Scientist: Which surface of the target does this antibody Fv cover? The target is an energy transducer TonB family protein from Enterobacterales.

Target: MADWNSQLLAHLSRYKRYPAQAVRQRLQGVAQIRVTLDRTGNVLAVSLASSSGVMPLDKESVTLPQRAQPLPAPPAEVIGDNAQLTITIPISFDLREARR

Starting Fv: VH: QVQLVQSGAEVKKPGESVKVSCKASGYTFTDFLMHWVRQAPGQGLEWMGWIDPSNGDTQYNEKFKGRVTITADKSTSTAYMELSSLRSEDTAVYYCAREEYLEMYWGQGTTVTVSS VL: DIQMTQSPSSLSASVGDRVTITCKASQNIYKYLAWYQQKPGKAPKLLISSANSLQSGVPSRFSGSGSGTDFTLTISSLQPEDFATYFCQQLYLTPWTFGQGTKVEIK

Co-folded model of the target and the binder:
């Protein structure tokens, strides 16, 4: 369980792009998103659970999971017999990461 | 001011269906998820499912699989929950709840009584 | 499914008492926990979101703490209007699940 959440965040981090508009305006934040995925890690839905307060960051946060699919598949002990599940996760934007 | 106004109490027999409505006002209906939660007499709360009114996407608690249908009508800003094949254990107060950024705001509840 | 266990299931207290209610999750839910107050015949009222974020209009005597699996709701000085049932809810993984409730009664 803890390993899967960490794998999700690490995977999403590889595909995350800091919006150029936000970099130019020196904007940071953390959005909370809900991601619905199937047993194989395909993304079925994404919604914004909590705004970062910065529209471009929110937009990137909700588009990121689809761009990064398939996500790490949920472990059998997490999804059980369900065809899909929804998880709440943070997407963080810190200007230090924008330096590359 | 945000309001969720639910339809009135219902008395049903086993095997029938019930459809509860939830009229939203004071906010943009399609911006937020709408949940349905029930509470049997003297019992805790039980999540039934949610709908995204913007596109009609739903997710259901598998416990109610095949018996619950959640819908939304954008033109009237109204969400609906229909529970079929009613049983006496479905006697409960049914709530709609709007979720705004991990926070739930509840309707007044609709009492559904299932008795033979 | 993530099980939410509250302690105690009921308690008796006097006005002015410090009241502590705990909620334990069967697995890590990080900070994705809400606390609700419910009075008889009424809908639940959100008190605290994200474990420790107090809702607008909720008195400052209410506070929440914890993360991971162990969470606490505290009422620093109980008032007559605080006699109610309190529930926790996890919003980390579906199905969203609630604690069984803690009834706070007049001693």

Colleague: Mostly strands, around target Q32, R34, A49, S50 and T86 to T88, plus N5 on a helix. Numbering is sequential along each chain. The structures and binding changes are a computational model's predictions, not observations.

Scientist: With the starting Fv as template, what do heavy-chain Y101S and L102F with light-chain Y92L do?

Colleague: Computed binding goes down. In the template, heavy-chain Y101 and L102 in CDR-H3 lie around target A49, while light-chain Y92 in CDR-L3 meets target M1, N5, I87 and T88. The mutant cannot be placed reliably, so the cause is unclear.

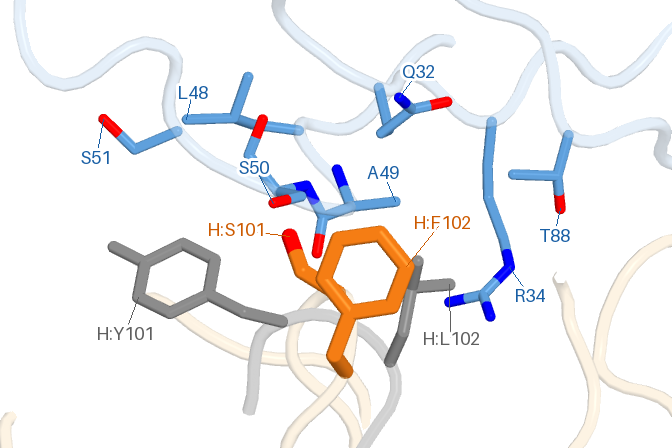
Heavy-chain L102F and Y101S overlaid on the template's pose near target Q32, A49 and S50, with old side chains gray, new ones orange and target residues blue. Dashes in these pictures mark polar contacts in a single prediction; only those that persist from model to model count as bonds in the text.

Scientist: And light-chain Y30N, L91Q and Y92F?

Colleague: A predicted loss. Both tyrosines hydrogen-bond to target N5 in the template, and the light-chain L91 backbone bonds to target T88. Disturbing these may contribute, but the mutant's position is uncertain.

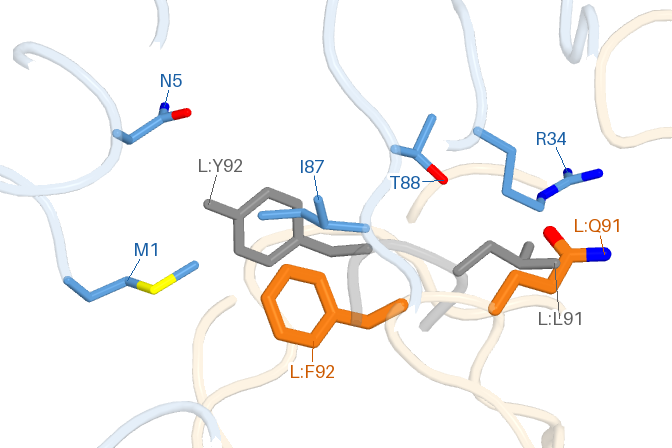
Light-chain Y92F and L91Q near target N5, R34 and T88.

Scientist: What about heavy-chain Q59N with light-chain Y30S and L93W?

Colleague: Predicted affinity falls. Shorter side chains might miss the hydrogen bonds from heavy-chain Q59 to target T86 and light-chain Y30 to target N5, while tryptophan might crowd target I87. Without a dependable structure, that is conjecture.

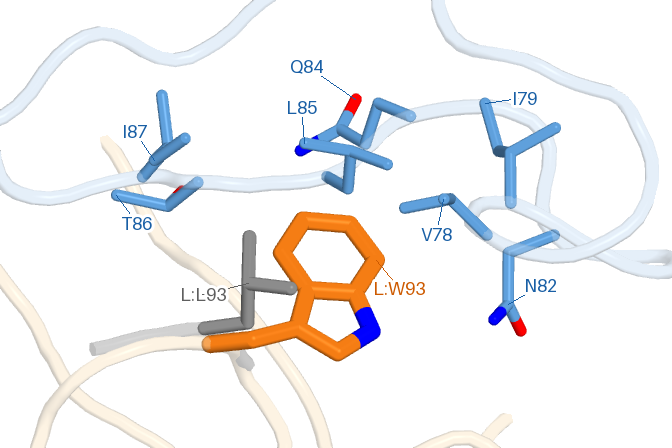
Light-chain L93W overlaid on the template's pose near target V78 and I87.

Scientist: Heavy-chain L102F with light-chain L93I?

Colleague: Predicted binding is improved, and this mutant becomes the template. Heavy-chain F102 loses leucine's backbone bond to target A49, but its ring extends beyond target Q32 and A49 to R34, S50 and T88. Light-chain I93 keeps target I87 and trades M1 for V78. Broader packing plausibly helps, though neither edit is isolated.

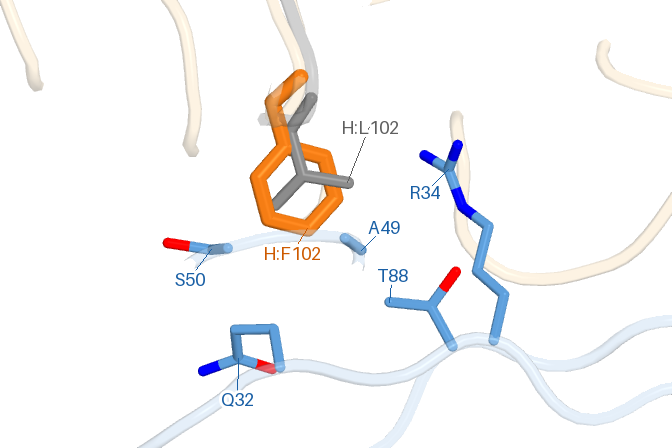
Heavy-chain L102F among target Q32, R34, A49, S50 and T88.

Scientist: How does heavy-chain E100Y with light-chain Y32L and Y92F fare?

Colleague: Computed binding goes down sharply. Light-chain Y32 in CDR-L1 rests against target Q32 and T88 and hydrogen-bonds to that glutamine, which a leucine side chain cannot do. Heavy-chain E100 has no stable target contact, and the mutant's contacts are unresolved.

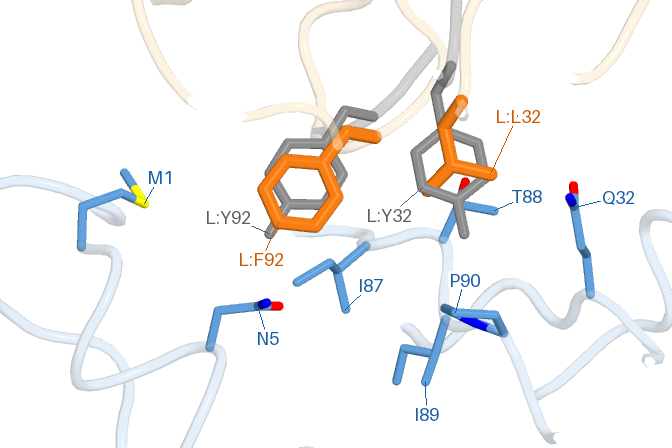
Light-chain Y92F and Y32L near target N5, Q32 and T88.

Scientist: And just heavy-chain E100Y with light-chain Y92F?

Colleague: Again a large predicted loss, so the drop does not require light-chain Y32L. Phenylalanine lacks the hydroxyl for bonding to target N5, and replacing the glutamate might disturb CDR-H3. No trustworthy structure distinguishes these possibilities.

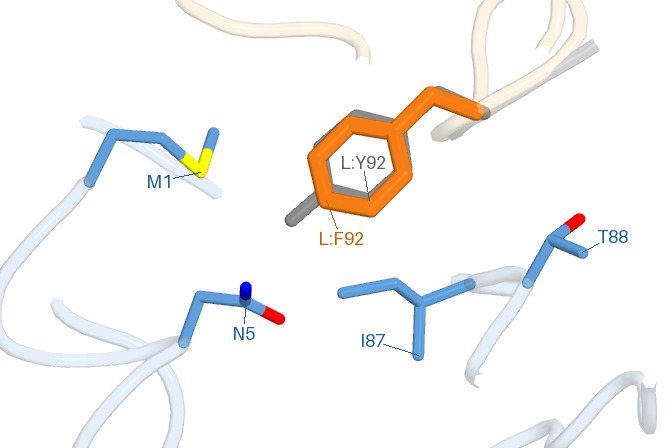
Light-chain Y92F beside target N5, I87 and T88.

Scientist: What happens with heavy-chain Y101N and M104L plus light-chain Q27M?

Colleague: Predicted affinity rises, and all three enter the template. Heavy-chain Y101 leaned on target A49, whereas asparagine only grazes A49 and S50. Light-chain position 27 loses contact with target M1, and heavy-chain position 104 has no lasting contact either way. The contacts don't explain the gain.

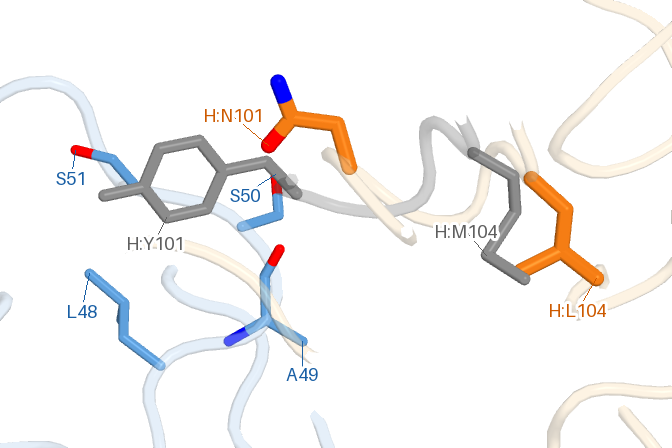
Heavy-chain Y101N and M104L with target A49 and S50.

Scientist: Light-chain M27Q, Y32L and Y92F?

Colleague: This mutant is much less likely to bind, by the model. It removes the hydroxyls that bond to target Q32 and N5, and the ring covering target Q32 and T88. That may loosen the light chain's hold, though no clear placement emerges.

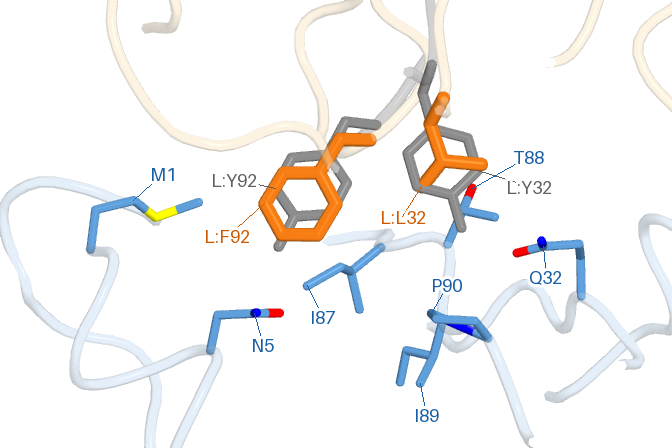
Light-chain Y92F and Y32L with target N5, Q32 and T88.

Scientist: What of heavy-chain F102G with light-chain Y32F and T94L?

Colleague: Predicted binding is greatly reduced. Glycine gains a backbone bond to target A49 but gives up all the ring's packing, a likely cost. Light-chain F32 still lies against target Q32 but loses the hydrogen bond. Light-chain L94 keeps its backbone pairing with target T86 while losing threonine's additional bond. Any of these could contribute.

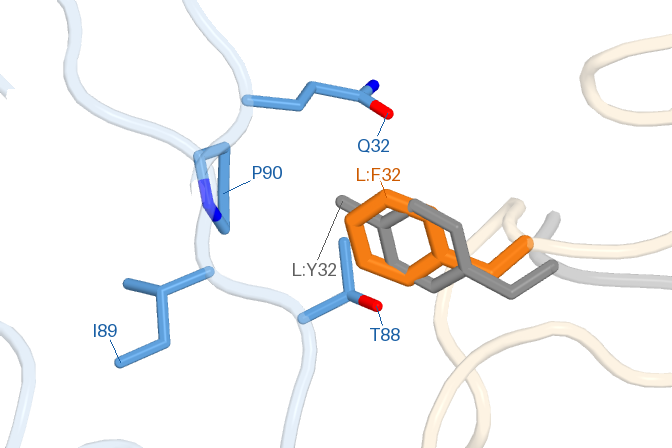
Light-chain Y32F near target Q32, T88 and P90.

Scientist: Light-chain Y30N and Y92F together?

Colleague: Predicted binding is essentially unchanged, and the template stays. Both hydrogen bonds to target N5 disappear, with light-chain N30 merely brushing it, while light-chain F92 keeps its packing against target I87 and backbone pairing with T88. Those N5 bonds therefore seem dispensable here, which casts suspicion on heavy-chain E100Y in the earlier pair.

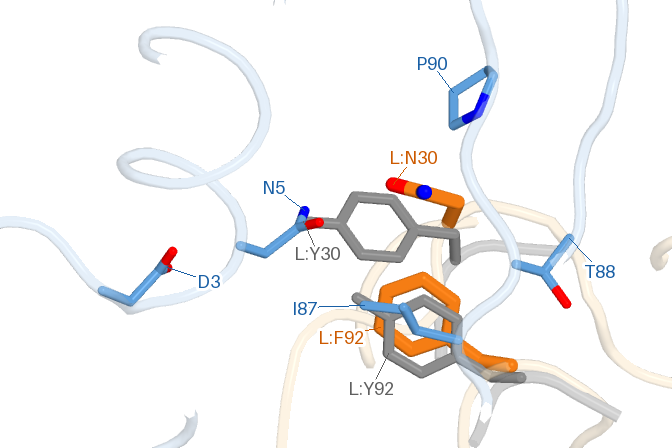
Light-chain Y92F and Y30N near target N5, I87 and P90.

Scientist: And heavy-chain L33M with light-chain M27Q and Y92F?

Colleague: Computed binding goes up, making this the template. Light-chain F92 now packs against target N5 instead of hydrogen-bonding to it, and neither other edited residue holds a target contact. Elsewhere, heavy-chain W50 and the light-chain L91 backbone engage target R34, and heavy-chain N101 bonds to target S50, although light-chain I93 leaves target V78. The interface may settle differently, but no single edit earns the credit.

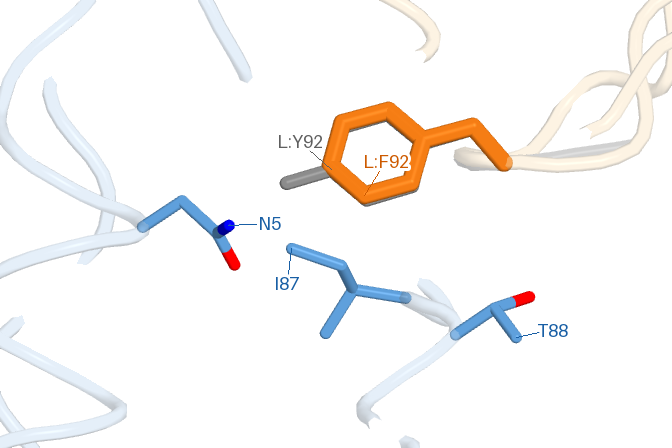
Light-chain Y92F with target N5, I87 and T88.

Scientist: How about heavy-chain F32Y and E100Y with light-chain Y32L?

Colleague: Predicted affinity falls. Light-chain L32 still touches target T88 but abandons target Q32. Heavy-chain F102 also loses target Q32 and S50, and heavy-chain N101 loses its bond. The light-chain tyrosine may brace this patch, though the heavy-chain edits, neither in steady contact, could act indirectly.

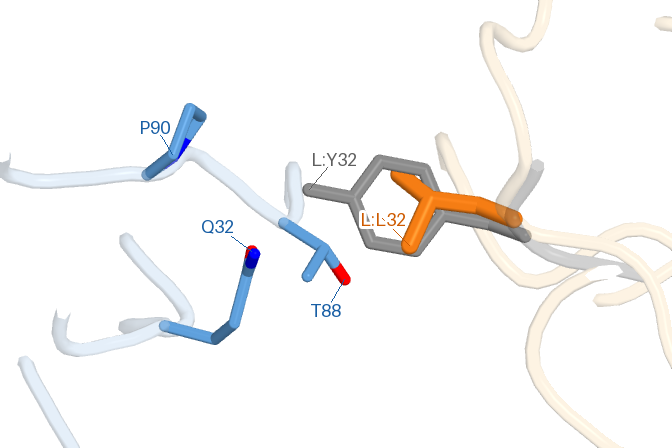
Light-chain Y32L near target Q32, T88 and P90.

Scientist: Heavy-chain F102N with light-chain T94N and W96Y?

Colleague: That brings a large predicted loss. In the template, heavy-chain F102 and light-chain W96 both press against target R34, and light-chain T94 bonds to target T86. Broad aromatic faces suit arginine's flat end, so shrinking them may hurt, but the new arrangement is uncertain.

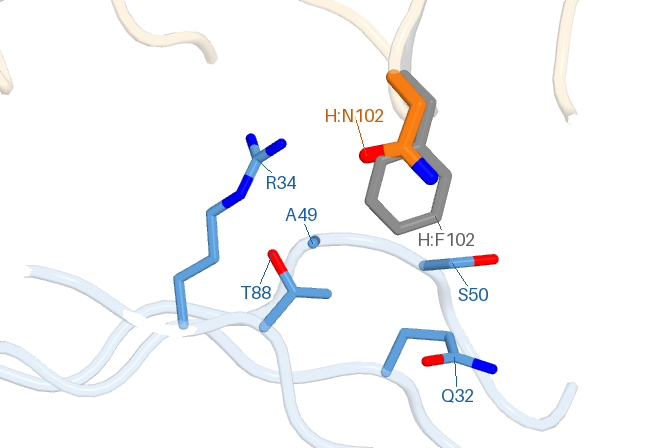
Heavy-chain F102N overlaid on the template's pose near target Q32, R34 and A49.

Scientist: What do heavy-chain Q59H and E99Q with light-chain Q27N give?

Colleague: Computed binding goes down steeply. Heavy-chain E99 forms a salt bridge with target R34 that neutral glutamine cannot reproduce, and histidine may disrupt the heavy-chain Q59 bond to target T86. Light-chain Q27 has no regular target partner. The lost charge is a plausible cause, unconfirmed by any reliable structure.

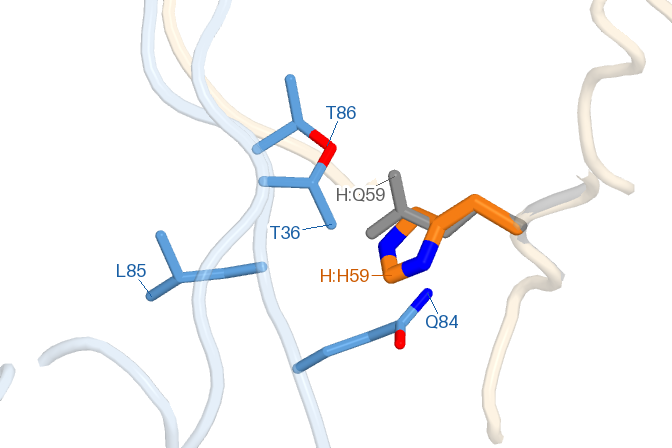
Heavy-chain Q59H overlaid on the template's pose near target Q84 and T86.

Scientist: And heavy-chain T58I with light-chain Y30A and F92Y?

Colleague: Predicted binding is strongly reduced. Light-chain A30 loses target N5, although light-chain Y92 regains its bond there, and heavy-chain position 58 skims target Q84 either way. Lost packing around target N5 may matter, but light-chain Y30N was tolerated in an earlier mutant, so the contacts don't fully explain the drop.

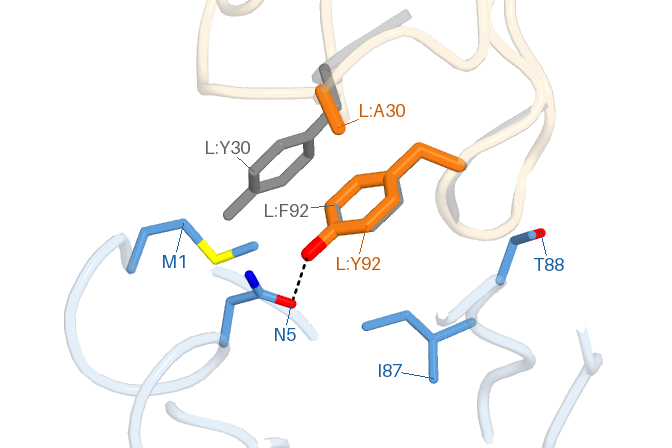
Light-chain F92Y and Y30A near target N5, I87 and T88.

Scientist: Which design comes out best overall?

Colleague: The template carrying heavy-chain L33M, Y101N, L102F and M104L with light-chain Y92F and L93I. It shows a large predicted gain over the start, with moderate confidence in its interface.

Final Fv: VH: QVQLVQSGAEVKKPGESVKVSCKASGYTFTDFMMHWVRQAPGQGLEWMGWIDPSNGDTQYNEKFKGRVTITADKSTSTAYMELSSLRSEDTAVYYCAREENFELYWGQGTTVTVSS VL: DIQMTQSPSSLSASVGDRVTITCKASQNIYKYLAWYQQKPGKAPKLLISSANSLQSGVPSRFSGSGSGTDFTLTISSLQPEDFATYFCQQLFITPWTFGQGTKVEIK

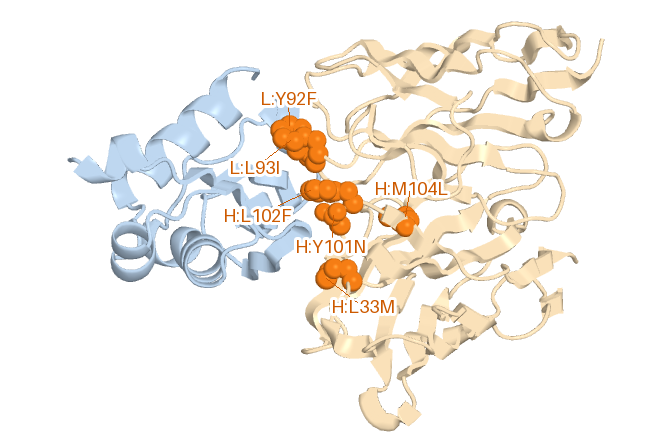
The final complex, with the target pale blue, the binder pale orange and side chains that differ from the start as orange spheres.

Scientist: So what does this target want from a binder?

Colleague: The predictions favor surrounding target R34 with an acid at heavy-chain 99 and aromatics at heavy-chain 50 and 102 and light-chain 96. They favor tyrosine at light-chain 32 for target Q32, and glutamine at heavy-chain 59 for target T86. CDR-L3 pairs its backbone with target T86 and T88, with phenylalanine, isoleucine and threonine suiting light-chain 92 to 94. A smaller polar residue suffices at heavy-chain 101, and hydrogen bonds to target N5 appear negotiable.

Since the edits come in groups, the cautions are inferences: avoid stripping the rings from heavy-chain 102 or light-chain 32, neutralizing heavy-chain E99, or putting tyrosine at heavy-chain 100.